A histidine on a surface loop, next to a glycine and a glutamate, was the most distinctive residue of this site on a (2Fe-2S) ferredoxin domain-containing protein from Leptolyngbyaceae. The binder was an antibody Fv. All structures and binding effects reported here were predicted, and none was measured.

Target sequence: MRQVLVCQYTNCLANGSAEVLQAFQQQAEAIATVVDCGCQGQCNMGPTVRVLPDEIWYCRVKPDDVPEIVQRHLQHGEVVDRLLHPRLHPNYL

Starting antibody: VH: EVQLVESGGGLVQPGRSLRLSCTTSGFTFSKRAISWFRQAPGKGLEWVGFIRTKLLSSTAEYAAFVKGRFTISRDDSRSIAYLQMTSLKPEDTAVYYCSRGKPDTGGFAYWGQGTLVTVSS VL: DILMTQTPLSLSVTPGQPASISCKSSQSVTNGAGFRYLYWYLQKPGQSPQLLIYEASKRFSGVPERFSGSGSGTDFTLKIRRVEAEDVGVYYCMQSYLSTDTFGQGTKVEIK

Predicted complex (target, then binder):
Amino acid sequence: MRQVLVCQYTNCLANGSAEVLQAFQQQAEAIATVVDCGCQGQCNMGPTVRVLPDEIWYCRVKPDDVPEIVQRHLQHGEVVDRLLHPRLHPNYL
Amino acid sequence: EVQLVESGGGLVQPGRSLRLSCTTSGFTFSKRAISWFRQAPGKGLEWVGFIRTKLLSSTAEYAAFVKGRFTISRDDSRSIAYLQMTSLKPEDTAVYYCSRGKPDTGGFAYWGQGTLVTVSS
Amino acid sequence: DILMTQTPLSLSVTPGQPASISCKSSQSVTNGAGFRYLYWYLQKPGQSPQLLIYEASKRFSGVPERFSGSGSGTDFTLKIRRVEAEDVGVYYCMQSYLSTDTFGQGTKVEIK
């Protein structure tokens, strides 16, 4: 089962990651383990979301983006390109 | 432009097998799930199943009525999805479509023209 | 599987009159955050299906404003404010909750 790590550290919280965490908890718990996490070094791009074992980092995630991540990535295996962390995934696109 | 083209349909006797192909272009096939639908003559649309990307091990899901008889597969190097049908029955007579979703909508915005499968003695 | 029931199954409409199509699901197709996994398609005679409405109420690109969708939970409606000749065909609702897709039976719309 995939893990969805939603950063809850200072800068991510300031940009609304608590609401992002809640959105994942409401929408993904049947197909993924949703956990909060501390700083993973990318909070300047917050809210950040990391999916394991895929090792995909999403950035600037808003609650309104969560349905797309759940439906495309978690259900169908399609990475949501527009949300990819640009420096961690430079060749994905 | 995004294109999907179904092929491999035809007349086949009950109990036989047939493989349909969904040949695609205009997008990075390996990054997209592909769905199959069918429509019996004069009837409505019906979901057959879909195949995931390699990120989720290219696993497939099937509608209850076809699970066990049909297998969906993909060849990412050739950008083709397949629907292998076995133990065909007259009720499998339909136009078969492959389709791809549109990012951001979750809806099926890209469809092929369809290929007719007729199962008849 | 989630059953989708459309009513009516057939409509004959004078051009310029409104049309309304109901779609009911056997269980909710709305998730815990209110996201609605409900879609409307039009299949014109001799053509492949085309997406009209996603997320129950959002028009797909290029779809005229006379089309509108509404509803939540298990009850959904597609409305055409003023039917035009090009709107003839069969309309389908579809749900996509939890990686399954099911269609309603279809509603054939004709011009009188």

Residues are numbered sequentially along each chain.

## Heavy-chain Pro103 and light-chain Asn31

The first variant changed heavy-chain proline 103 to serine and light-chain asparagine 31 to isoleucine. The proline had rested against target Arg72, and the asparagine had touched and hydrogen-bonded to target Gln27. Together, the mutations tended to improve predicted binding, and both were kept. Serine only grazed Arg72, and isoleucine touched Gln27 without the bond. Heavy-chain Lys102 gained contacts with target Gln71, Gln75 and His76, although neither mutation could be credited alone.

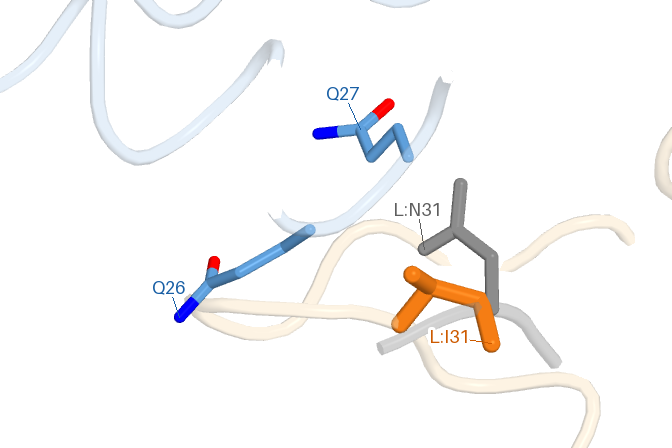
Light-chain asparagine 31 to isoleucine beside target Gln26 and Gln27, with the old side chain gray, the new one orange and target residues blue. In every panel, a dashed line is a polar contact in that particular model; the description keeps to bonds found in a majority of the models.

## Light-chain Ile31

Changing light-chain isoleucine 31 to asparagine restored the original residue against target Gln27. The change seemed to hurt predicted binding. Asparagine did not recover its hydrogen bond, and heavy-chain Lys102 lost target Gln71 and Gln75, so isoleucine may have supported this particular pose.

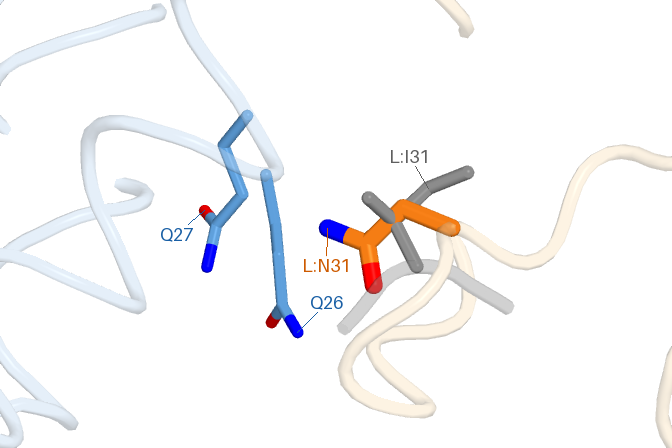
Light-chain isoleucine 31 to asparagine, with target Gln26 and Gln27.

## Heavy-chain Arg32

Heavy-chain arginine 32 to glutamate reversed a charge that lay near target Arg72 and formed a salt bridge with target Glu78. The computed verdict was weaker binding. The bridge gave way to two neighbouring negative charges, which probably outweighed any relief of repulsion from Arg72.

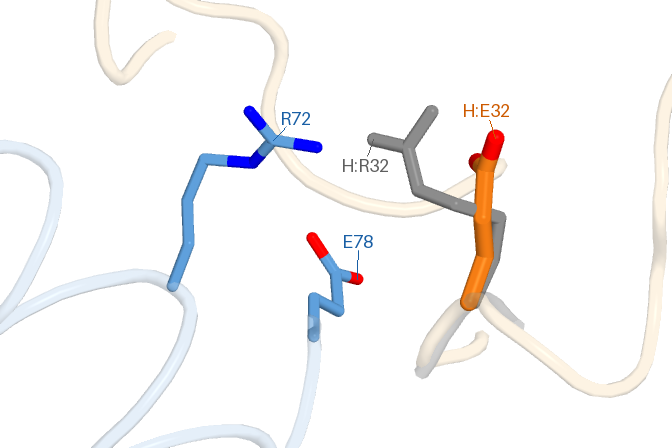
Heavy-chain arginine 32 to glutamate, with target Arg72 and Glu78.

## Light-chain Ser96

Light-chain serine 96 to leucine altered a residue whose backbone hydrogen-bonded to target Gln71. Against the best design so far, it was predicted to make a poorer binder. The bond survived, and the contacts did not explain the decline.

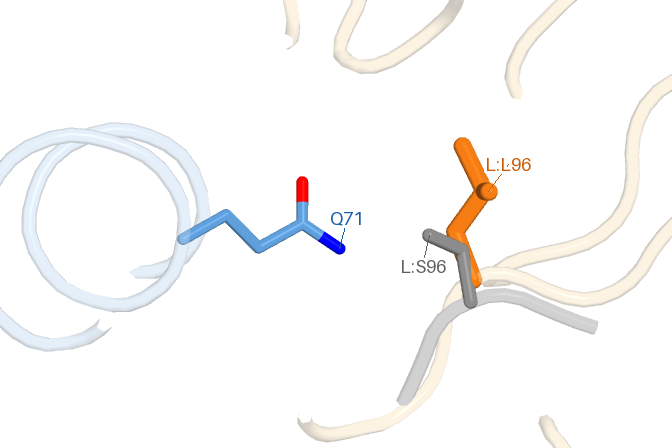
Light-chain serine 96 to leucine, with target Gln71.

## Heavy-chain Thr53

Heavy-chain threonine 53 to isoleucine removed a hydroxyl from CDR-H2, where threonine had hydrogen-bonded to the backbone of target His76 and Gly77. This mutation tended to improve predicted binding and was carried forward.

The pose shifted. Isoleucine made a backbone hydrogen bond with Gly77 and lay against target Glu78, Val79 and Tyr92, while heavy-chain Lys31 gained a salt bridge to target Asp81. A branched hydrocarbon probably suited the nonpolar valine and tyrosine ring better than threonine did.

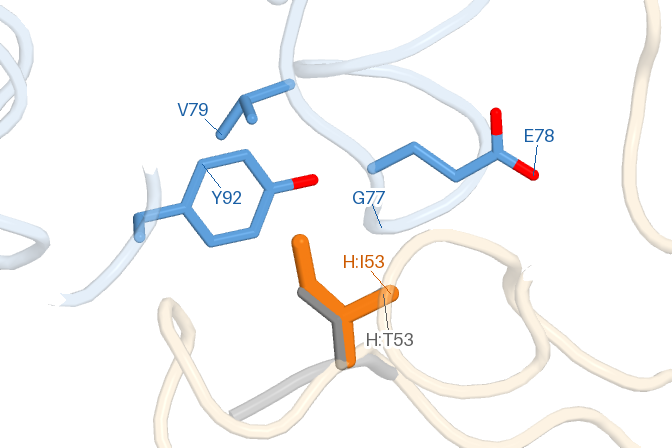
Heavy-chain threonine 53 to isoleucine, with the old binder laid onto the new pose beside target Gly77, Glu78, Val79 and Tyr92.

## Heavy-chain Phe50

Heavy-chain phenylalanine 50 to leucine removed a ring that rested on target His76. The change seemed to do little to predicted binding and was not kept. Leucine only brushed target Gln75 and His76, suggesting that the ring contact was dispensable.

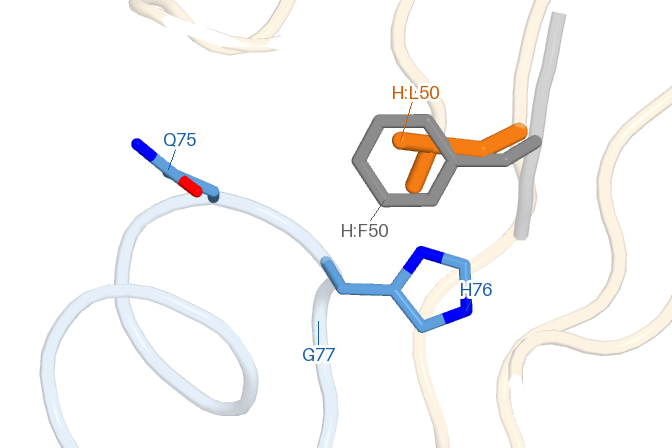
Heavy-chain phenylalanine 50 to leucine, with target Gln75, His76 and Gly77.

## Heavy-chain Ala33 and Ile53

This variant combined heavy-chain alanine 33 to asparagine with heavy-chain isoleucine 53 to tyrosine. Alanine had bonded through its backbone to target Glu78, and isoleucine had covered target Glu78, Val79 and Tyr92. Predicted binding worsened sharply, and the antibody could not be placed reliably. Either larger side chain might have crowded the target loop.

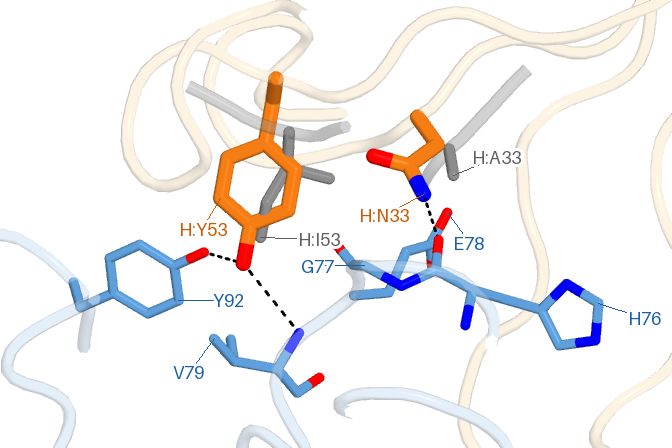
Heavy-chain alanine 33 to asparagine and isoleucine 53 to tyrosine, with target His76, Gly77, Glu78, Val79 and Tyr92.

## Heavy-chain Leu56

Heavy-chain leucine 56 to tyrosine enlarged a residue nestled among target Asp54, Ile56, His73, Gly77, Glu78 and Val79. It was predicted to make a much poorer binder than the best design so far. Tyrosine hydrogen-bonded to His73 but lost the target's Ile56, and heavy-chain Ile53 and Leu55 both left Val79. The ring probably disturbed a close fit.

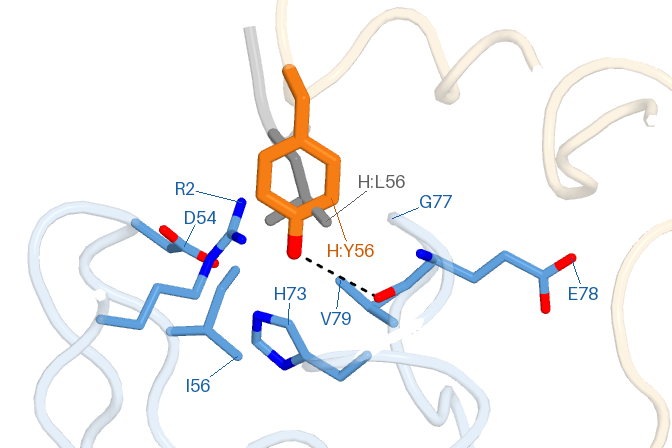
Heavy-chain leucine 56 to tyrosine, with target Arg2, Asp54, Ile56, His73, Gly77, Glu78 and Val79.

## Heavy-chain Lys31 and Arg52

Heavy-chain lysine 31 to tryptophan accompanied heavy-chain arginine 52 to histidine. Lysine had paired with target Asp81 and touched target Tyr92, while arginine lay on target Gly77. The pair greatly worsened predicted binding. Both replacements still touched those residues, but the salt bridge disappeared. Its loss may have contributed, although the two effects could not be separated.

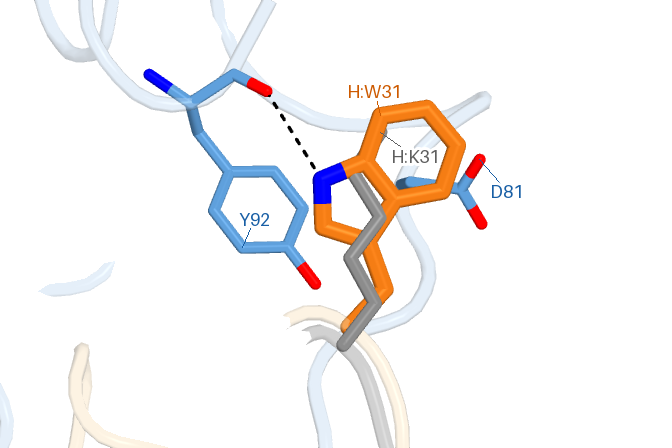
Heavy-chain lysine 31 to tryptophan, with target Asp81 and Tyr92.

## Heavy-chain Arg52

Heavy-chain arginine 52 to aspartate reversed the charge of a residue touching target Gly77 and lying near the positive target Arg2. The change seemed to hurt predicted binding badly, and no dependable pose emerged. Although aspartate might have attracted Arg2, arginine's length, or its charge near an otherwise acidic patch, possibly mattered more.

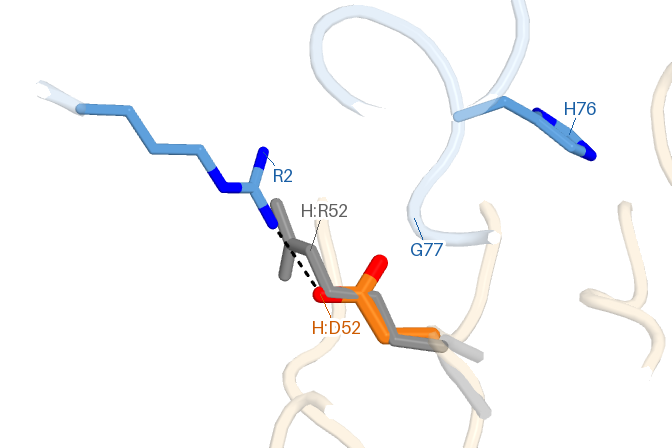
Heavy-chain arginine 52 to aspartate, with target Arg2, His76 and Gly77.

## Heavy-chain Leu55

Heavy-chain leucine 55 to phenylalanine enlarged a side chain lying against target Ile56, Val79 and Tyr92. The computed verdict was weaker binding. The ring kept these partners and reached target His89, but heavy-chain Ile53 lost Tyr92, suggesting that the added bulk came at a neighbour's expense.

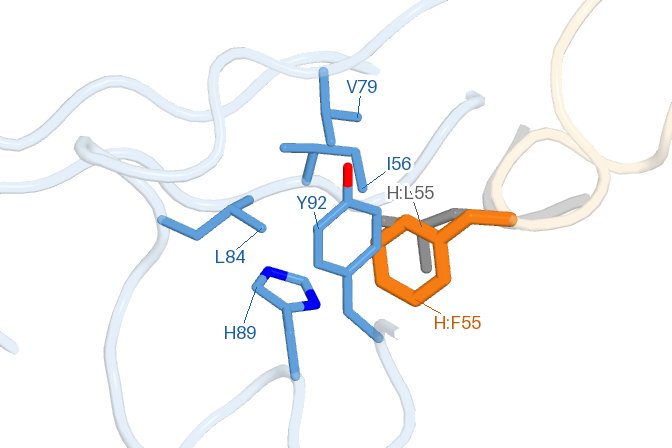
Heavy-chain leucine 55 to phenylalanine, with target Ile56, Val79, Leu84, His89 and Tyr92.

## Heavy-chain Ile53

Heavy-chain isoleucine 53 to arginine put a charge where isoleucine had bonded to target Gly77 and covered target Glu78, Val79 and Tyr92. Against the best design so far, it was predicted to bind less well. Arginine formed a salt bridge with target Asp81 but lost Glu78 and the Gly77 backbone bond. The new pairing apparently could not replace a compact fit.

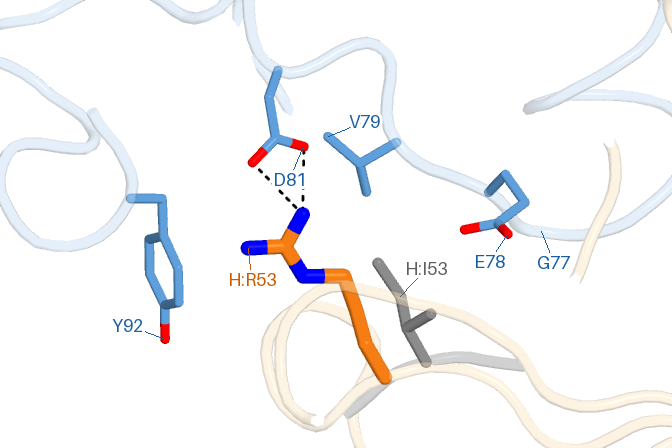
Heavy-chain isoleucine 53 to arginine, with target Gly77, Glu78, Val79, Asp81 and Tyr92.

## Heavy-chain Phe108

Heavy-chain phenylalanine 108 to tyrosine added a hydroxyl to a ring that grazed target His76. It tended to leave predicted binding alone and was not retained. Tyrosine met His76 more fully, to no evident benefit.

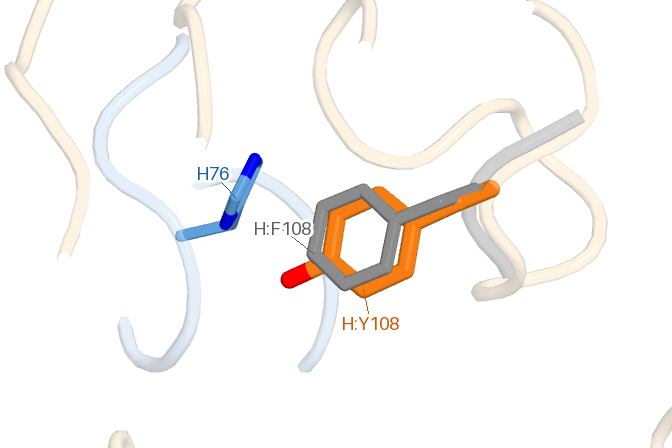
Heavy-chain phenylalanine 108 to tyrosine, with target His76.

## Heavy-chain Leu56 and light-chain Ala33

Heavy-chain leucine 56 to glycine was paired with light-chain alanine 33 to tyrosine. Leucine had filled the space around target Ile56, His73 and Val79, whereas alanine only skimmed target Gln26 and Gln27. The changes seemed to hurt predicted binding severely. Tyrosine settled against Gln27, but glycine made no lasting contact. Lost leucine packing was a plausible cause, though it was not tested alone.

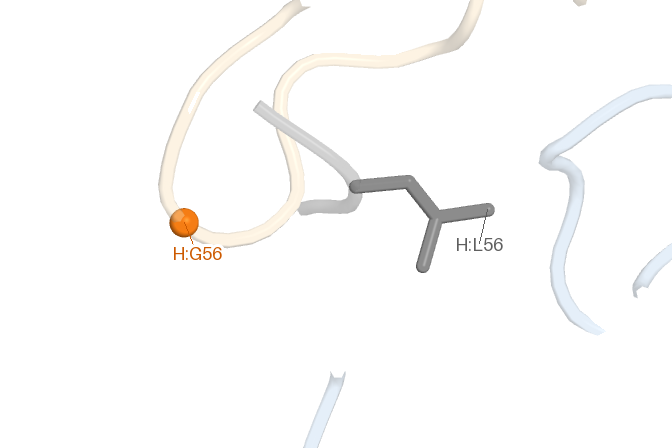
Heavy-chain leucine 56 to glycine, with the old binder laid onto the new pose and no target residue near enough to draw.

## Heavy-chain Arg52 and Leu55

Heavy-chain arginine 52 to glutamine came with heavy-chain leucine 55 to arginine. The original arginine had touched target Gly77, and the leucine target Ile56, Val79 and Tyr92. Predicted binding fell steeply, leaving the pose uncertain. Losing Arg52 or placing a charge on a nonpolar surface could each have been responsible.

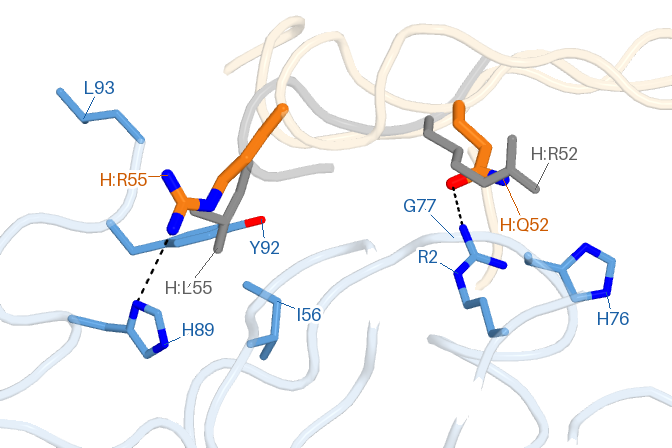
Heavy-chain arginine 52 to glutamine and leucine 55 to arginine, with target Arg2, Ile56, His76, Gly77, His89, Tyr92 and Leu93.

## Light-chain Phe35

Light-chain phenylalanine 35 to leucine removed a ring from target Pro67 and Gln71. Predicted binding matched the best design so far, and phenylalanine stayed. Leucine touched target Gln27 instead, perhaps an even exchange.

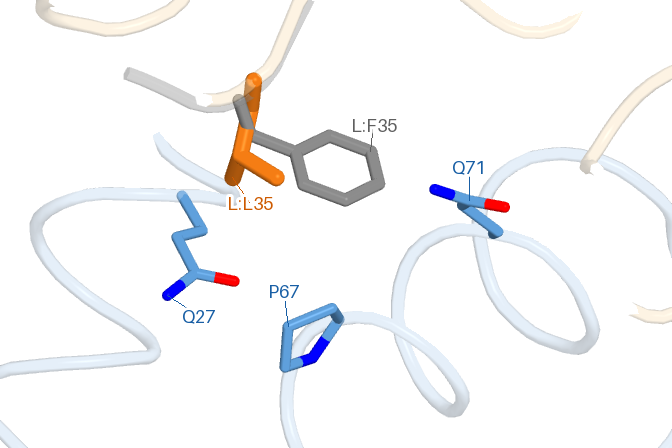
Light-chain phenylalanine 35 to leucine, with target Gln27, Pro67 and Gln71.

## Light-chain Ile31 revisited

Light-chain isoleucine 31 to asparagine was tried again at target Gln27, now with heavy-chain Ile53 present. It tended to improve predicted binding and was kept. Asparagine still touched Gln27, while light-chain Ala33 gained Gln27 and heavy-chain Ala33 gained target Gly77. Since the same mutation had been unfavorable earlier, the preference probably depended on the pose.

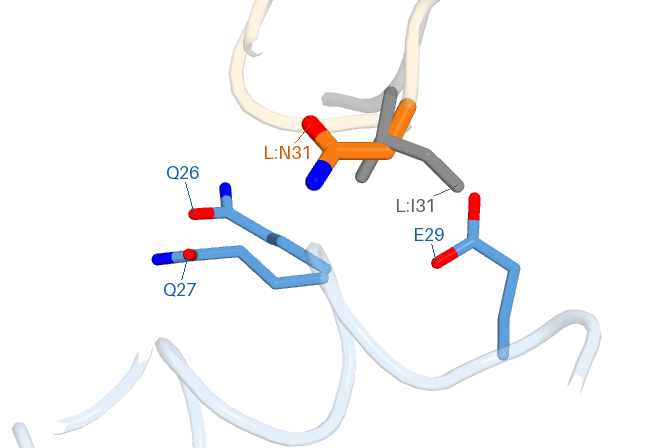
Light-chain isoleucine 31 to asparagine, with target Gln26, Gln27 and Glu29.

## Light-chain Ala33

Light-chain alanine 33 to serine added a hydroxyl against target Gln27. The change seemed to do little to predicted binding and was not adopted. Serine also touched target Gln26 but formed no hydrogen bond, which may explain the indifference.

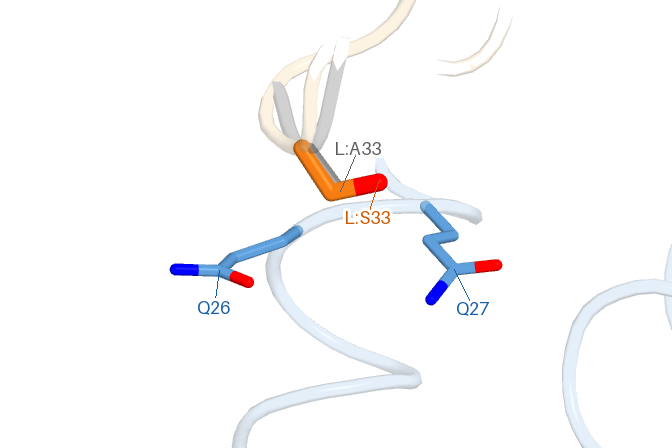
Light-chain alanine 33 to serine, with target Gln26 and Gln27.

## The final design and the target's preferences

The best design overall differed from the start by heavy-chain threonine 53 to isoleucine and proline 103 to serine, with light-chain Asn31 restored. It was predicted to bind far better than the start, with a confidently modelled interface.

Final antibody: VH: EVQLVESGGGLVQPGRSLRLSCTTSGFTFSKRAISWFRQAPGKGLEWVGFIRIKLLSSTAEYAAFVKGRFTISRDDSRSIAYLQMTSLKPEDTAVYYCSRGKSDTGGFAYWGQGTLVTVSS VL: DILMTQTPLSLSVTPGQPASISCKSSQSVTNGAGFRYLYWYLQKPGQSPQLLIYEASKRFSGVPERFSGSGSGTDFTLKIRRVEAEDVGVYYCMQSYLSTDTFGQGTKVEIK

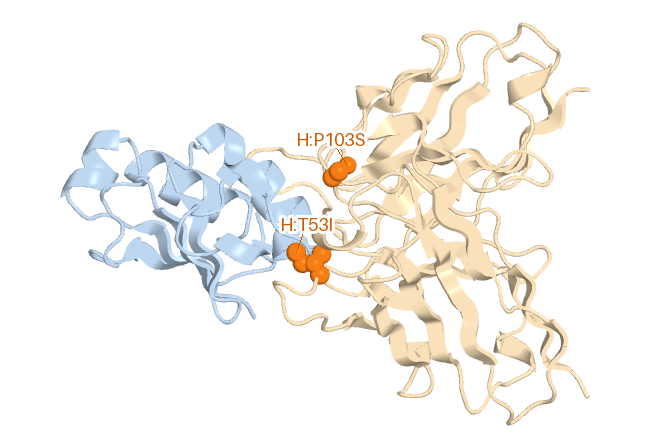
The final complex, with the target pale blue, the binder pale orange and side chains that differ from the start as orange spheres.

The predictions favored medium-sized aliphatic side chains over the patch around target Ile56, Val79 and Tyr92, supplied by heavy-chain Ile53, Leu55 and Leu56. They also favored heavy-chain Arg32 opposite target Glu78, and Arg52 beside target Gly77. Evidence for heavy-chain Lys31 opposite target Asp81, and for a small residue at heavy-chain 33, came only from paired mutations.

The contacts at target His76 and along the helices tolerated conservative changes at heavy-chain 50 and 108 and light-chain 33 and 35. Light-chain 96 did better with serine than leucine, and light-chain 31 depended on context. The predictions argued against aromatic bulk or charge at heavy-chain 53, 55 and 56 wherever these were tried, and against acidic replacements at heavy-chain 32 and 52, even when a substitution offered a new contact.